Scientist: The target is the Obg domain of the GTPase Obg from Treponema denticola: VKFADESKIRVSSGKGGNGCIAFRREKYVPMGGPSGGDGGRGGDLIFEIRRNMRTLVHLRHKRVYKAKNGGGGEGSQRFGKKGDDCIIPLPPGCVIKDPETGKTILDFGDAEEGRFVFLKGGNGGWGNCHFKTSTNQAPKTALPGQEGETREIIVELNII

The starting minibinder is: QSLDDKLVSTKSFVKFMEENIDDLTPAMKKYLKIQLDQGSGVMTLKSAKETMKAFLEFLGKEDEFEALLEEFAKQQ

The two are predicted to dock like this:
């Protein structure tokens, strides 16, 4: 038997959070210096190989998997929350293929149990604290978070 | 309008920034390295433009932005 099951799914890592534009409020000072924190990292899209699994039946029921986005930066230099990872459990013996080319992207045929990052989340953006200069003590600039990645894949399960 | 949503390679962007802006601060170089090493590998053209503009403004080189952006776009 060459393989027993396959499923086409769409998988995404999370977007990084935007950096924040914020300023300190101090007593008797109308405009304090910058206090915007960085955005949080988006969550990763992860395959977890579990020896107690034998089928891809869960992929028939749910075909879209997305890790969570990172939270935006906040005032008081607080970083945004890291987005939760999306973990897709798979049996050993799986092969990940590109649906357009049919070529193998990953082969878990000899993989031990473990977690394998497939799509990395986007990094968080800089808050305005990074942009203070001698001539701009209250910068209104922050950077956006980095986009996550989205792919369509075929997951094949080979039966020995 | 949707050109800002076009995805570009983080590797291409980081390489361009380091090759064409010779006074990047250590913090800016660290930011770019983190994007290359730890991120998703993609970014929108909008994000690339905003980052380039912000870094050039910080360096006092905002008058170079349009020319550098045009050169980056040619390499894509």
């Amino acid at each position: 038997v060459k393989f027993a099951d396959e499923s086409k799914i769409r998988v995404s890592s999370g977007k990084g959070g935007n950096g924040c534009i914020a300023f300190r409020r101090e007593k008797y000072v109308p405009m304090g210096g910058p206090s915007g924190g960085d955005g949080g990292r988006g969550g990763d899209l992860i395959f977890e190989i579990r020896r107690n699994m034998r089928t891809l039946v869960h992929l028939r029921h749910k075909r879209v998997y997305k890790a969570k986005n990172g939270g935006g930066g906040e005032g008081s230099q607080r970083f945004g929350k890291k987005g939760d990872d999306c973990i897709i459990p798979l049996p050993p013996g799986c092969v990940i293929k590109d649906p357009e080319t049919g070529k193998t992207i990953l082969d878990f045929g000899d993989a031990e149990e473990g977690r394998f990052v497939f799509l990395k989340g986007g990094n968080g953006g800089w808050g305005n604290c990074h942009f203070k200069t001698s001539t701009n003590q209250a910068p209104k600039t922050a950077l956006p978070g980095q986009e996550g990645e989205t792919r369509e894949i075929i997951v094949e399960l080979n039966i020995i | 309008q949707s050109l800002d949503d076009k995805l570009v390679s983080t590797k291409s962007f980081v390489k361009f920034m380091e090759e064409n802006i010779d006074d990047l601060t250590p913090a800016m170089k660290k930011y770019l390295k983190i994007q290359l090493d730890q991120g998703s590998g993609v970014m929108t053209l909008k994000s690339a433009k905003e980052t380039m503009k912000a870094f050039l403004e910080f360096l006092g080189k905002e008058d170079e932005f349009e020319a550098l952006l045009e050169e980056f776009a040619k390499q894509q």

Colleague: All structures and outcomes here are computed rather than measured, with each change in binding reflecting how a structure prediction model rates that mutant's interface.

Scientist: The binder's V42, in strand 2, hydrogen-bonds through its backbone to target Q146. What does V42->K do?

Colleague: It is predicted to be damaging, so the starting design remains our reference. The mutant cannot be placed reliably on the target, which leaves the cause unclear.

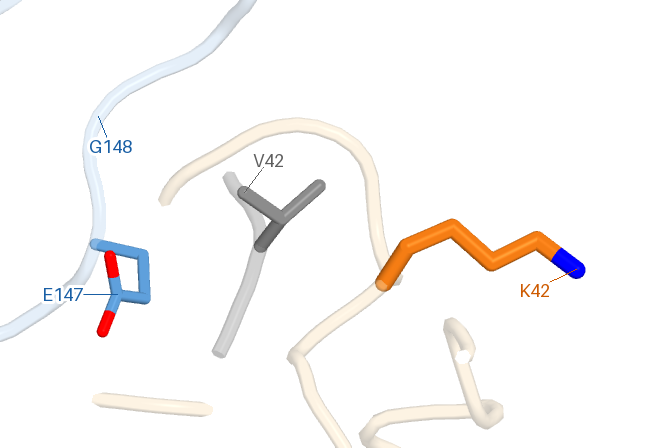
V42->K is shown near target E147 and G148, with the old side chain gray, the new one orange and target residues blue. The close-ups each come from a single predicted structure, whose polar contacts are dashed; some don't hold up in repeat predictions, and the text doesn't count them.

Scientist: What about Q38->T, in a binder loop? The glutamine's backbone bonds to target R41.

Colleague: It comes out ahead in the prediction and becomes the reference. Threonine rests against target R41 and N123 and bonds to Q146 through both backbone and side chain. Binder M28 also gains contact with target W126, although binder T10 and S40 lose bonds to Q146. The short hydroxyl side chain may seat the loop better on this polar surface.

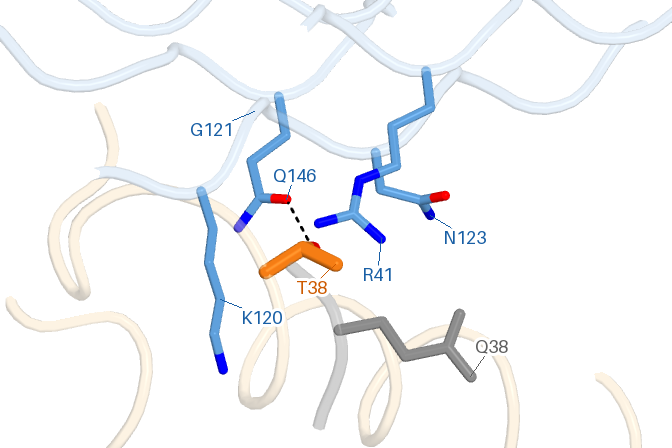
Q38->T is shown with target R41, K120, G121, N123 and Q146.

Scientist: Binder I34, in helix 2, now lies against target N123. How does I34->Y fare?

Colleague: The modelled interaction gets much weaker. Tyrosine still touches N123 and adds a backbone bond to it, but binder A27 and M28 lose target W126. The larger ring may shift helix 2 away from that tryptophan.

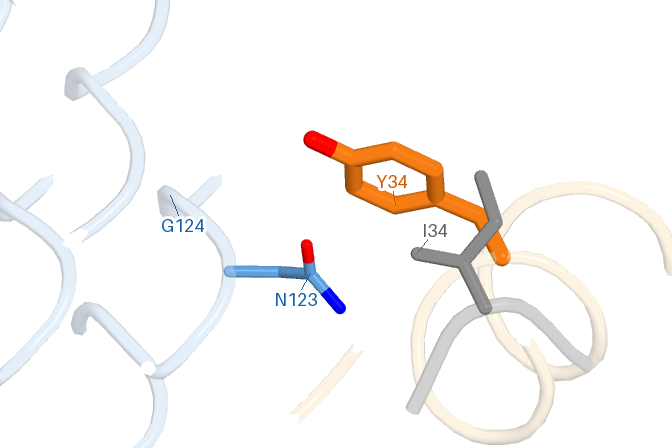
I34->Y appears beside target N123 and G124.

Scientist: Take G39->I, S47->D and F55->N together. The binder's loop glycine pairs backbones with target G121. In helix 3, the serine grazes target P144 and the phenylalanine nestles against target W126, F131 and L143.

Colleague: This mutant falls far behind in the prediction, with no dependable binding arrangement. Putting a polar amide against a hydrophobic patch is a plausible cause, but crowding the glycine site or adding a charge could also contribute.

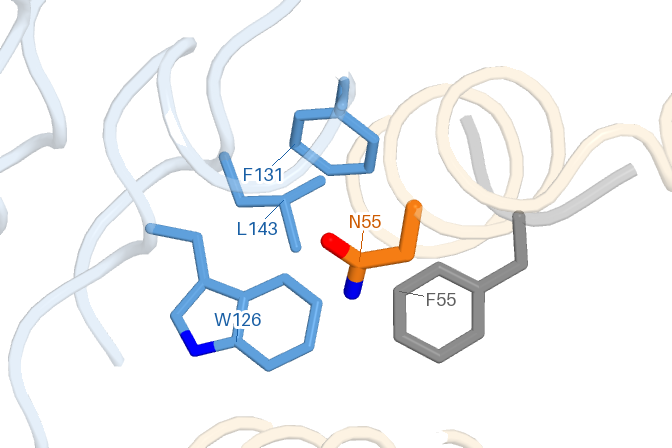
F55->N is overlaid on the reference pose with target W126, F131 and L143.

Scientist: And F55->V alone, facing that same target patch?

Colleague: It is expected to be a much weaker binder, and its placement is again uncertain. Valine is hydrophobic too, so the patch probably needs the reach and broad face of the aromatic ring.

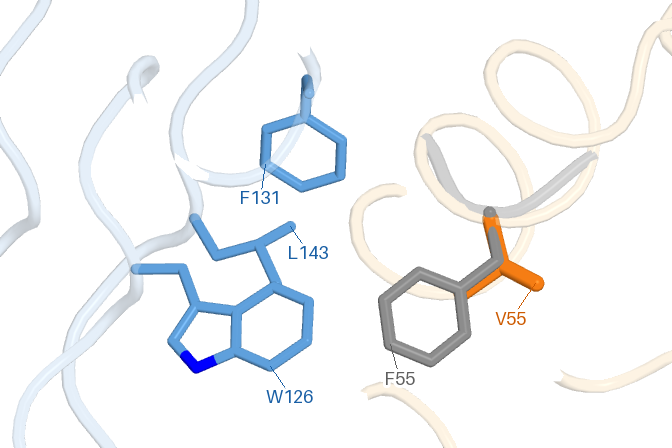
F55->V is overlaid on the reference pose beside target W126, F131 and L143.

Scientist: Binder E50, also in helix 3, leans on target P144. What happens with E50->I?

Colleague: The modelled interaction gets stronger, and this becomes the reference. Isoleucine keeps the same partner, and its hydrocarbon side chain probably suits the nonpolar proline ring better than a charged glutamate does.

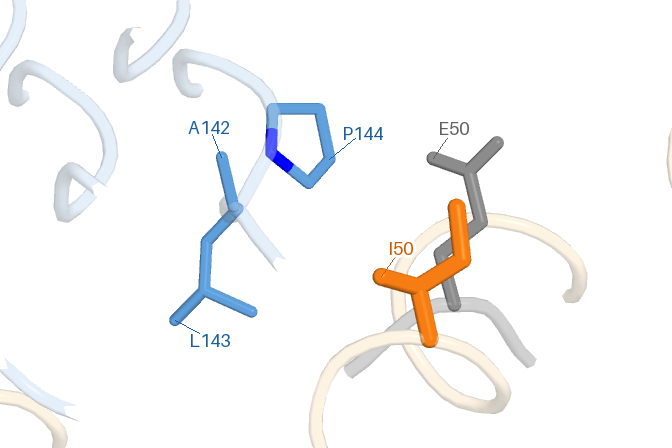
E50->I is shown with target A142, L143 and P144.

Scientist: In helix 1, binder T10 now has no lasting target contact. What does T10->V give?

Colleague: A mutant that comes out behind in the prediction. Valine finds no regular partner either, while binder M28 loses target W126, and binder Q35 and T38 lose backbone bonds to target Q146. The effect looks indirect.

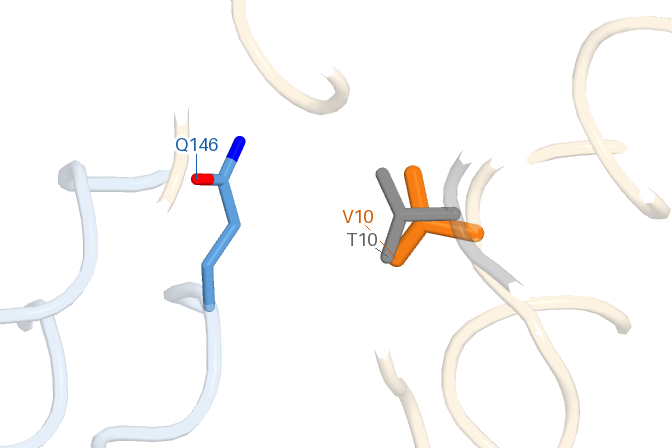
T10->V is shown near target Q146.

Scientist: Suppose T10->I comes with T38->R and F58->A. Binder T10 is unengaged, T38 touches target R41 and bonds to Q146, and binder F58, in helix 3, covers target F131 and T133.

Colleague: The set is predicted to be tolerated, with no clear change, so the reference stays. Isoleucine reaches target Q146. Arginine forms a salt bridge with target D44 and bonds to G121's backbone, but sits near the positive R41. Alanine only skims the phenylalanine's former partners. Gains and losses may cancel, though the individual effects cannot be separated.

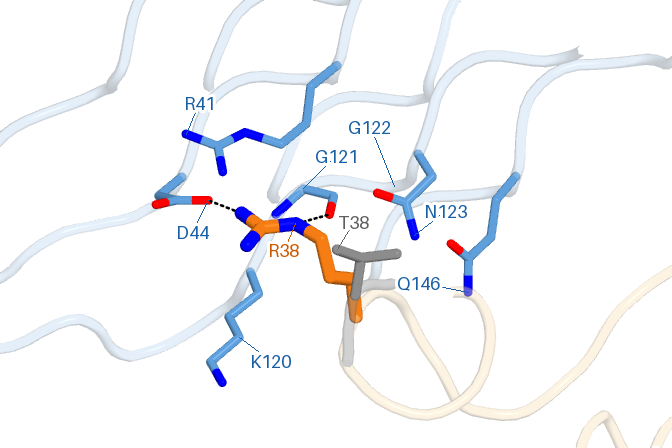
T38->R is shown among target R41, D44, K120, G121, N123 and Q146.

Scientist: How about M28->Q, D37->E and F58->E? In the binder's helix 2, the methionine touches target W126 and the aspartate's backbone bonds to target K120. The phenylalanine meets target F131 and T133.

Colleague: Together they are predicted to be damaging. Binder Q28 and E37 hold no persistent contacts, and E58 just brushes target F131. Losing nonpolar cover over the target's aromatic rings is a likely reason, but no single mutation can be blamed.

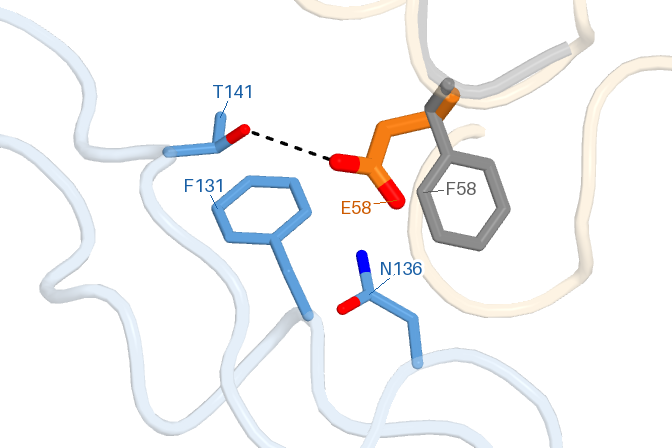
F58->E is shown near target F131, N136 and T141, with the old binder overlaid on the new pose.

Scientist: What if T10->V, V42->K and Q75->L, in helix 4, are combined? None of these binder positions consistently touches the target in the reference.

Colleague: That mutant is expected to be a stronger binder, and all three mutations carry forward. Valine lightly touches target Q146, lysine grazes target E147, and leucine stays off the interface. Binder Q35 gains packing against target Q146, but these small changes hardly explain the result. T10->V and V42->K were each unfavorable alone in earlier references, so context may matter, and Q75->L has no separate test.

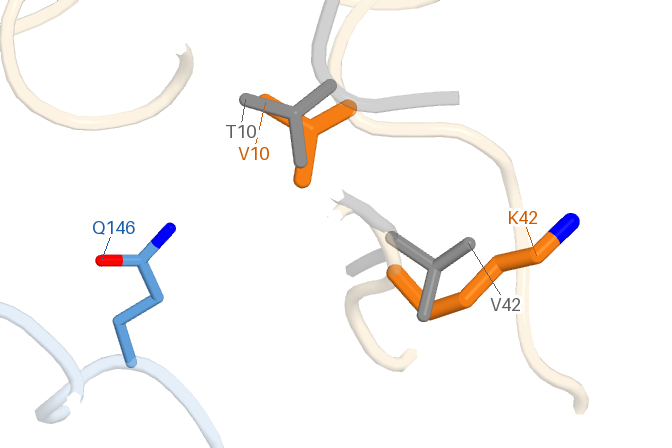
T10->V and V42->K are shown with target Q146.

Scientist: Binder A54 sits in helix 3 against target F131. What comes of A54->L?

Colleague: It is predicted to be severely damaging. Leucine meets target T141 instead, while binder A27 and M28 lose target W126 and binder I34 loses target N123. There seems to be little room here, so extra bulk may displace the neighboring helix too.

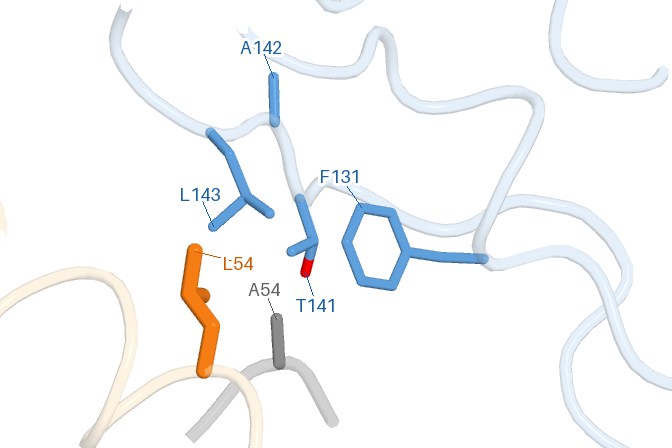
A54->L appears with target F131, T141, A142 and L143.

Scientist: And I21->V, at a binder loop position with no regular target partner?

Colleague: The modelled interaction is essentially unchanged, and the reference keeps isoleucine. Valine makes no lasting contact either, as fits a conservative change outside the interface.

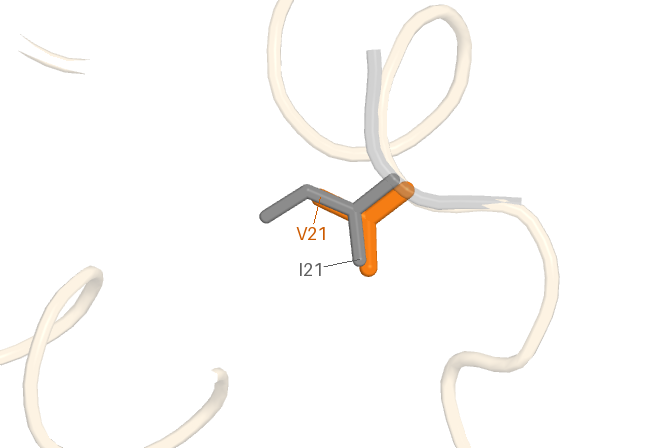
I21->V is shown with no target residue close enough to draw.

Scientist: Binder T38 currently touches target N123 and bonds to Q146. What does T38->R do by itself?

Colleague: It comes out about level in the prediction, so threonine stays. Arginine keeps the backbone bond to target Q146, pairs with D44 and bonds to G121's backbone. Repulsion from target R41, along with lost backbone bonds at binder D37 and G39, may offset the salt bridge.

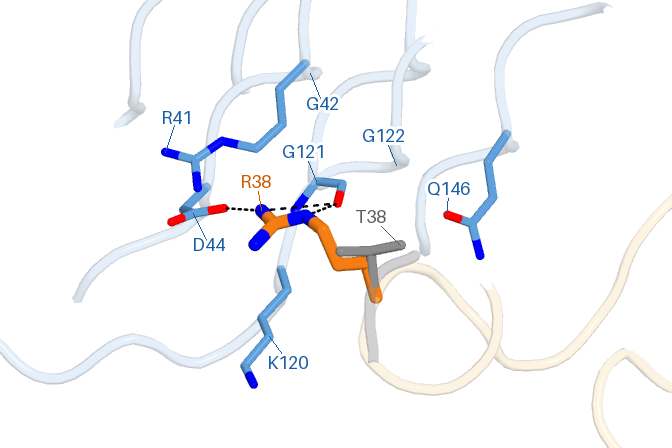
T38->R is shown with target R41, D44, K120, G121 and Q146.

Scientist: And T38->N, starting from those same contacts with target N123 and Q146?

Colleague: This is expected to be a far weaker binder. Asparagine bonds to the backbones of target K120 and G121, and its own backbone bonds to R41, as the original glutamine's did. The links to Q146 disappear, and binder M28 leaves target W126. Both amides may favor a less suitable loop position.

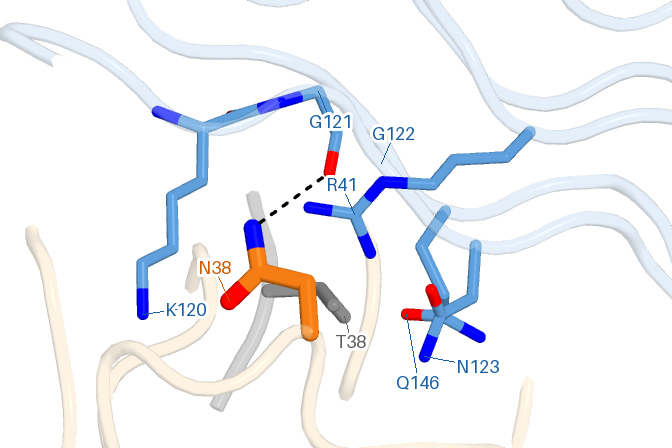
T38->N appears among target R41, K120, G121, N123 and Q146.

Scientist: Binder L36, in helix 2, has no persistent target contact. How does L36->K turn out?

Colleague: It is predicted to be advantageous and joins the reference. Lysine has no stable partner either, so direct contact does not explain the gain. Elsewhere, binder L7 and V10 settle against target E147 and Q146, respectively, and binder I34 trades packing for a backbone bond to target N123. Binder T38 loses its backbone bond to target Q146, so that bond appears dispensable here.

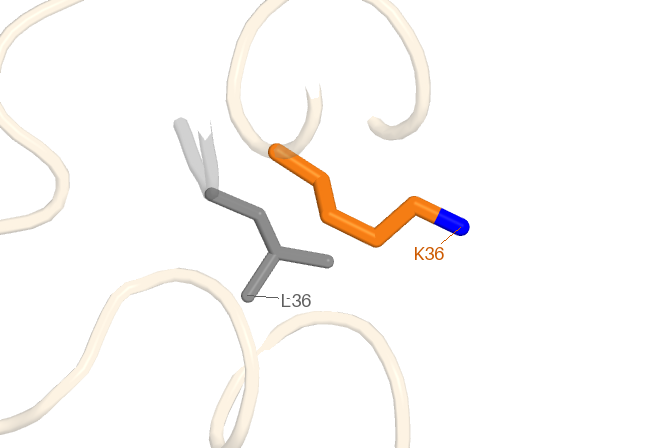
L36->K is shown with no target residue within drawing distance.

Scientist: Binder T38 now bonds to target N123 through its backbone and side chain. What about T38->S?

Colleague: It is predicted to be tolerated without a clear gain, so the reference stands. Serine makes the same bonds, suggesting that the hydroxyl matters more here than threonine's methyl group.

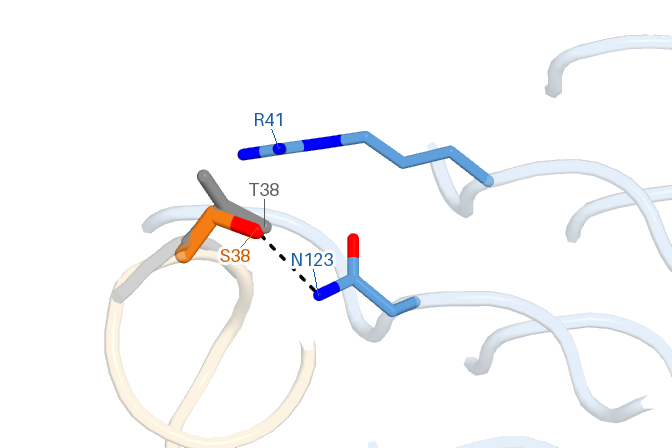
T38->S is shown beside target R41 and N123.

Scientist: In strand 2, binder T44 rests on target E147. What follows from T44->W?

Colleague: The modelled interaction weakens sharply, and no trustworthy pose emerges. Tryptophan may be too bulky to fit beside the target loop, though there are no reliable contacts to confirm that.

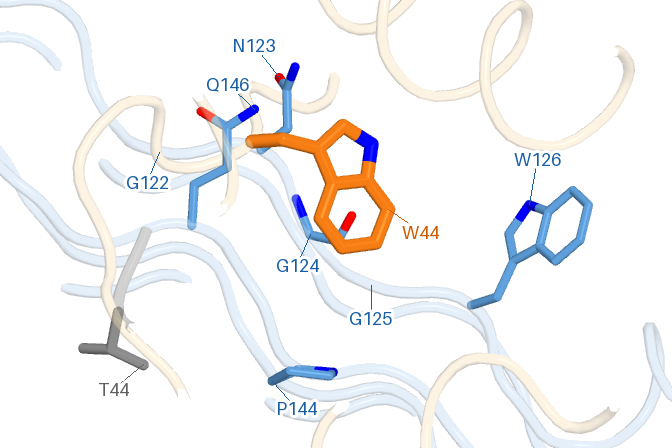
T44->W is overlaid on the reference pose near target N123, W126, P144 and Q146.

Scientist: Binder E57, in helix 3, just brushes target T141. What does reversing its charge with E57->K do?

Colleague: The prediction is about the same, and the mutation is not kept. Lysine has no sustained contact, so charge at this peripheral position seems to matter little.

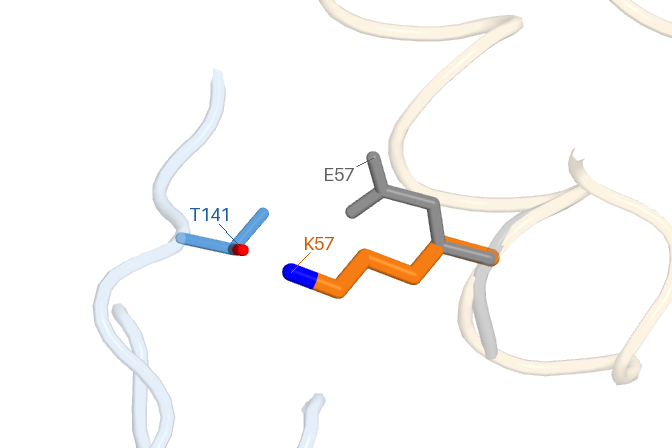
E57->K is shown near target T141.

Scientist: Which design is best overall?

Colleague: The one carrying T10->V, L36->K, Q38->T, V42->K, E50->I and Q75->L. It comes out far ahead of the start in the prediction, with a confidently modelled interface.

Its sequence is: QSLDDKLVSVKSFVKFMEENIDDLTPAMKKYLKIQKDTGSGKMTLKSAKITMKAFLEFLGKEDEFEALLEEFAKLQ

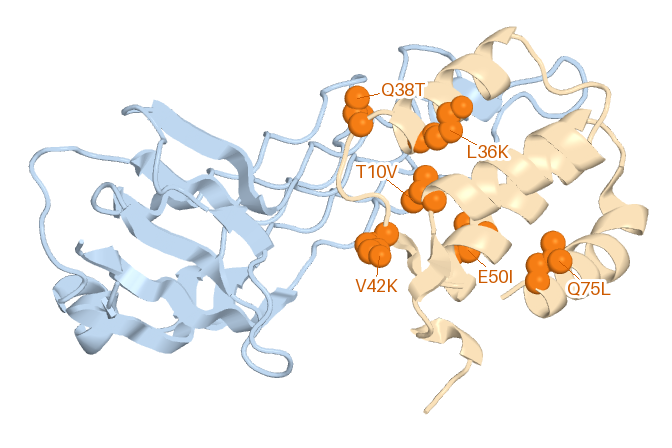
The whole final complex shows the target in pale blue and the binder in pale orange, with side chains that differ from the start as orange spheres.

Scientist: So what does this target want from a binder?

Colleague: The predictions favor a fitted hydrophobic face over target W126, F131, L143 and P144. Binder F55 supplies a large aromatic ring at its center, supported by Y31 and F58. Binder A27 and M28 cover target W126, and losing contact there recurs among mutants predicted to be weaker. A small side chain suits binder position 54, and a nonpolar one suits position 50.

Beside that patch, they favor hydrogen bonds to the target loops around G121, N123, Q146 and E147. Binder Q35, T38 and S40 contribute these, together with the backbones of I34, G41 and K42. Position 38 suits a short hydroxyl side chain, although arginine is tolerated. The binder's K36 and the combination of V10, K42 and L75 are also favored, for less clear reasons.

The predictions argue against shrinking binder F55, putting an amide at position 38, or adding bulk at positions 34, 44 and 54. They also suggest judging a new hydrogen bond or salt bridge by what happens across the whole interface, since a local gain can come with lost contacts elsewhere.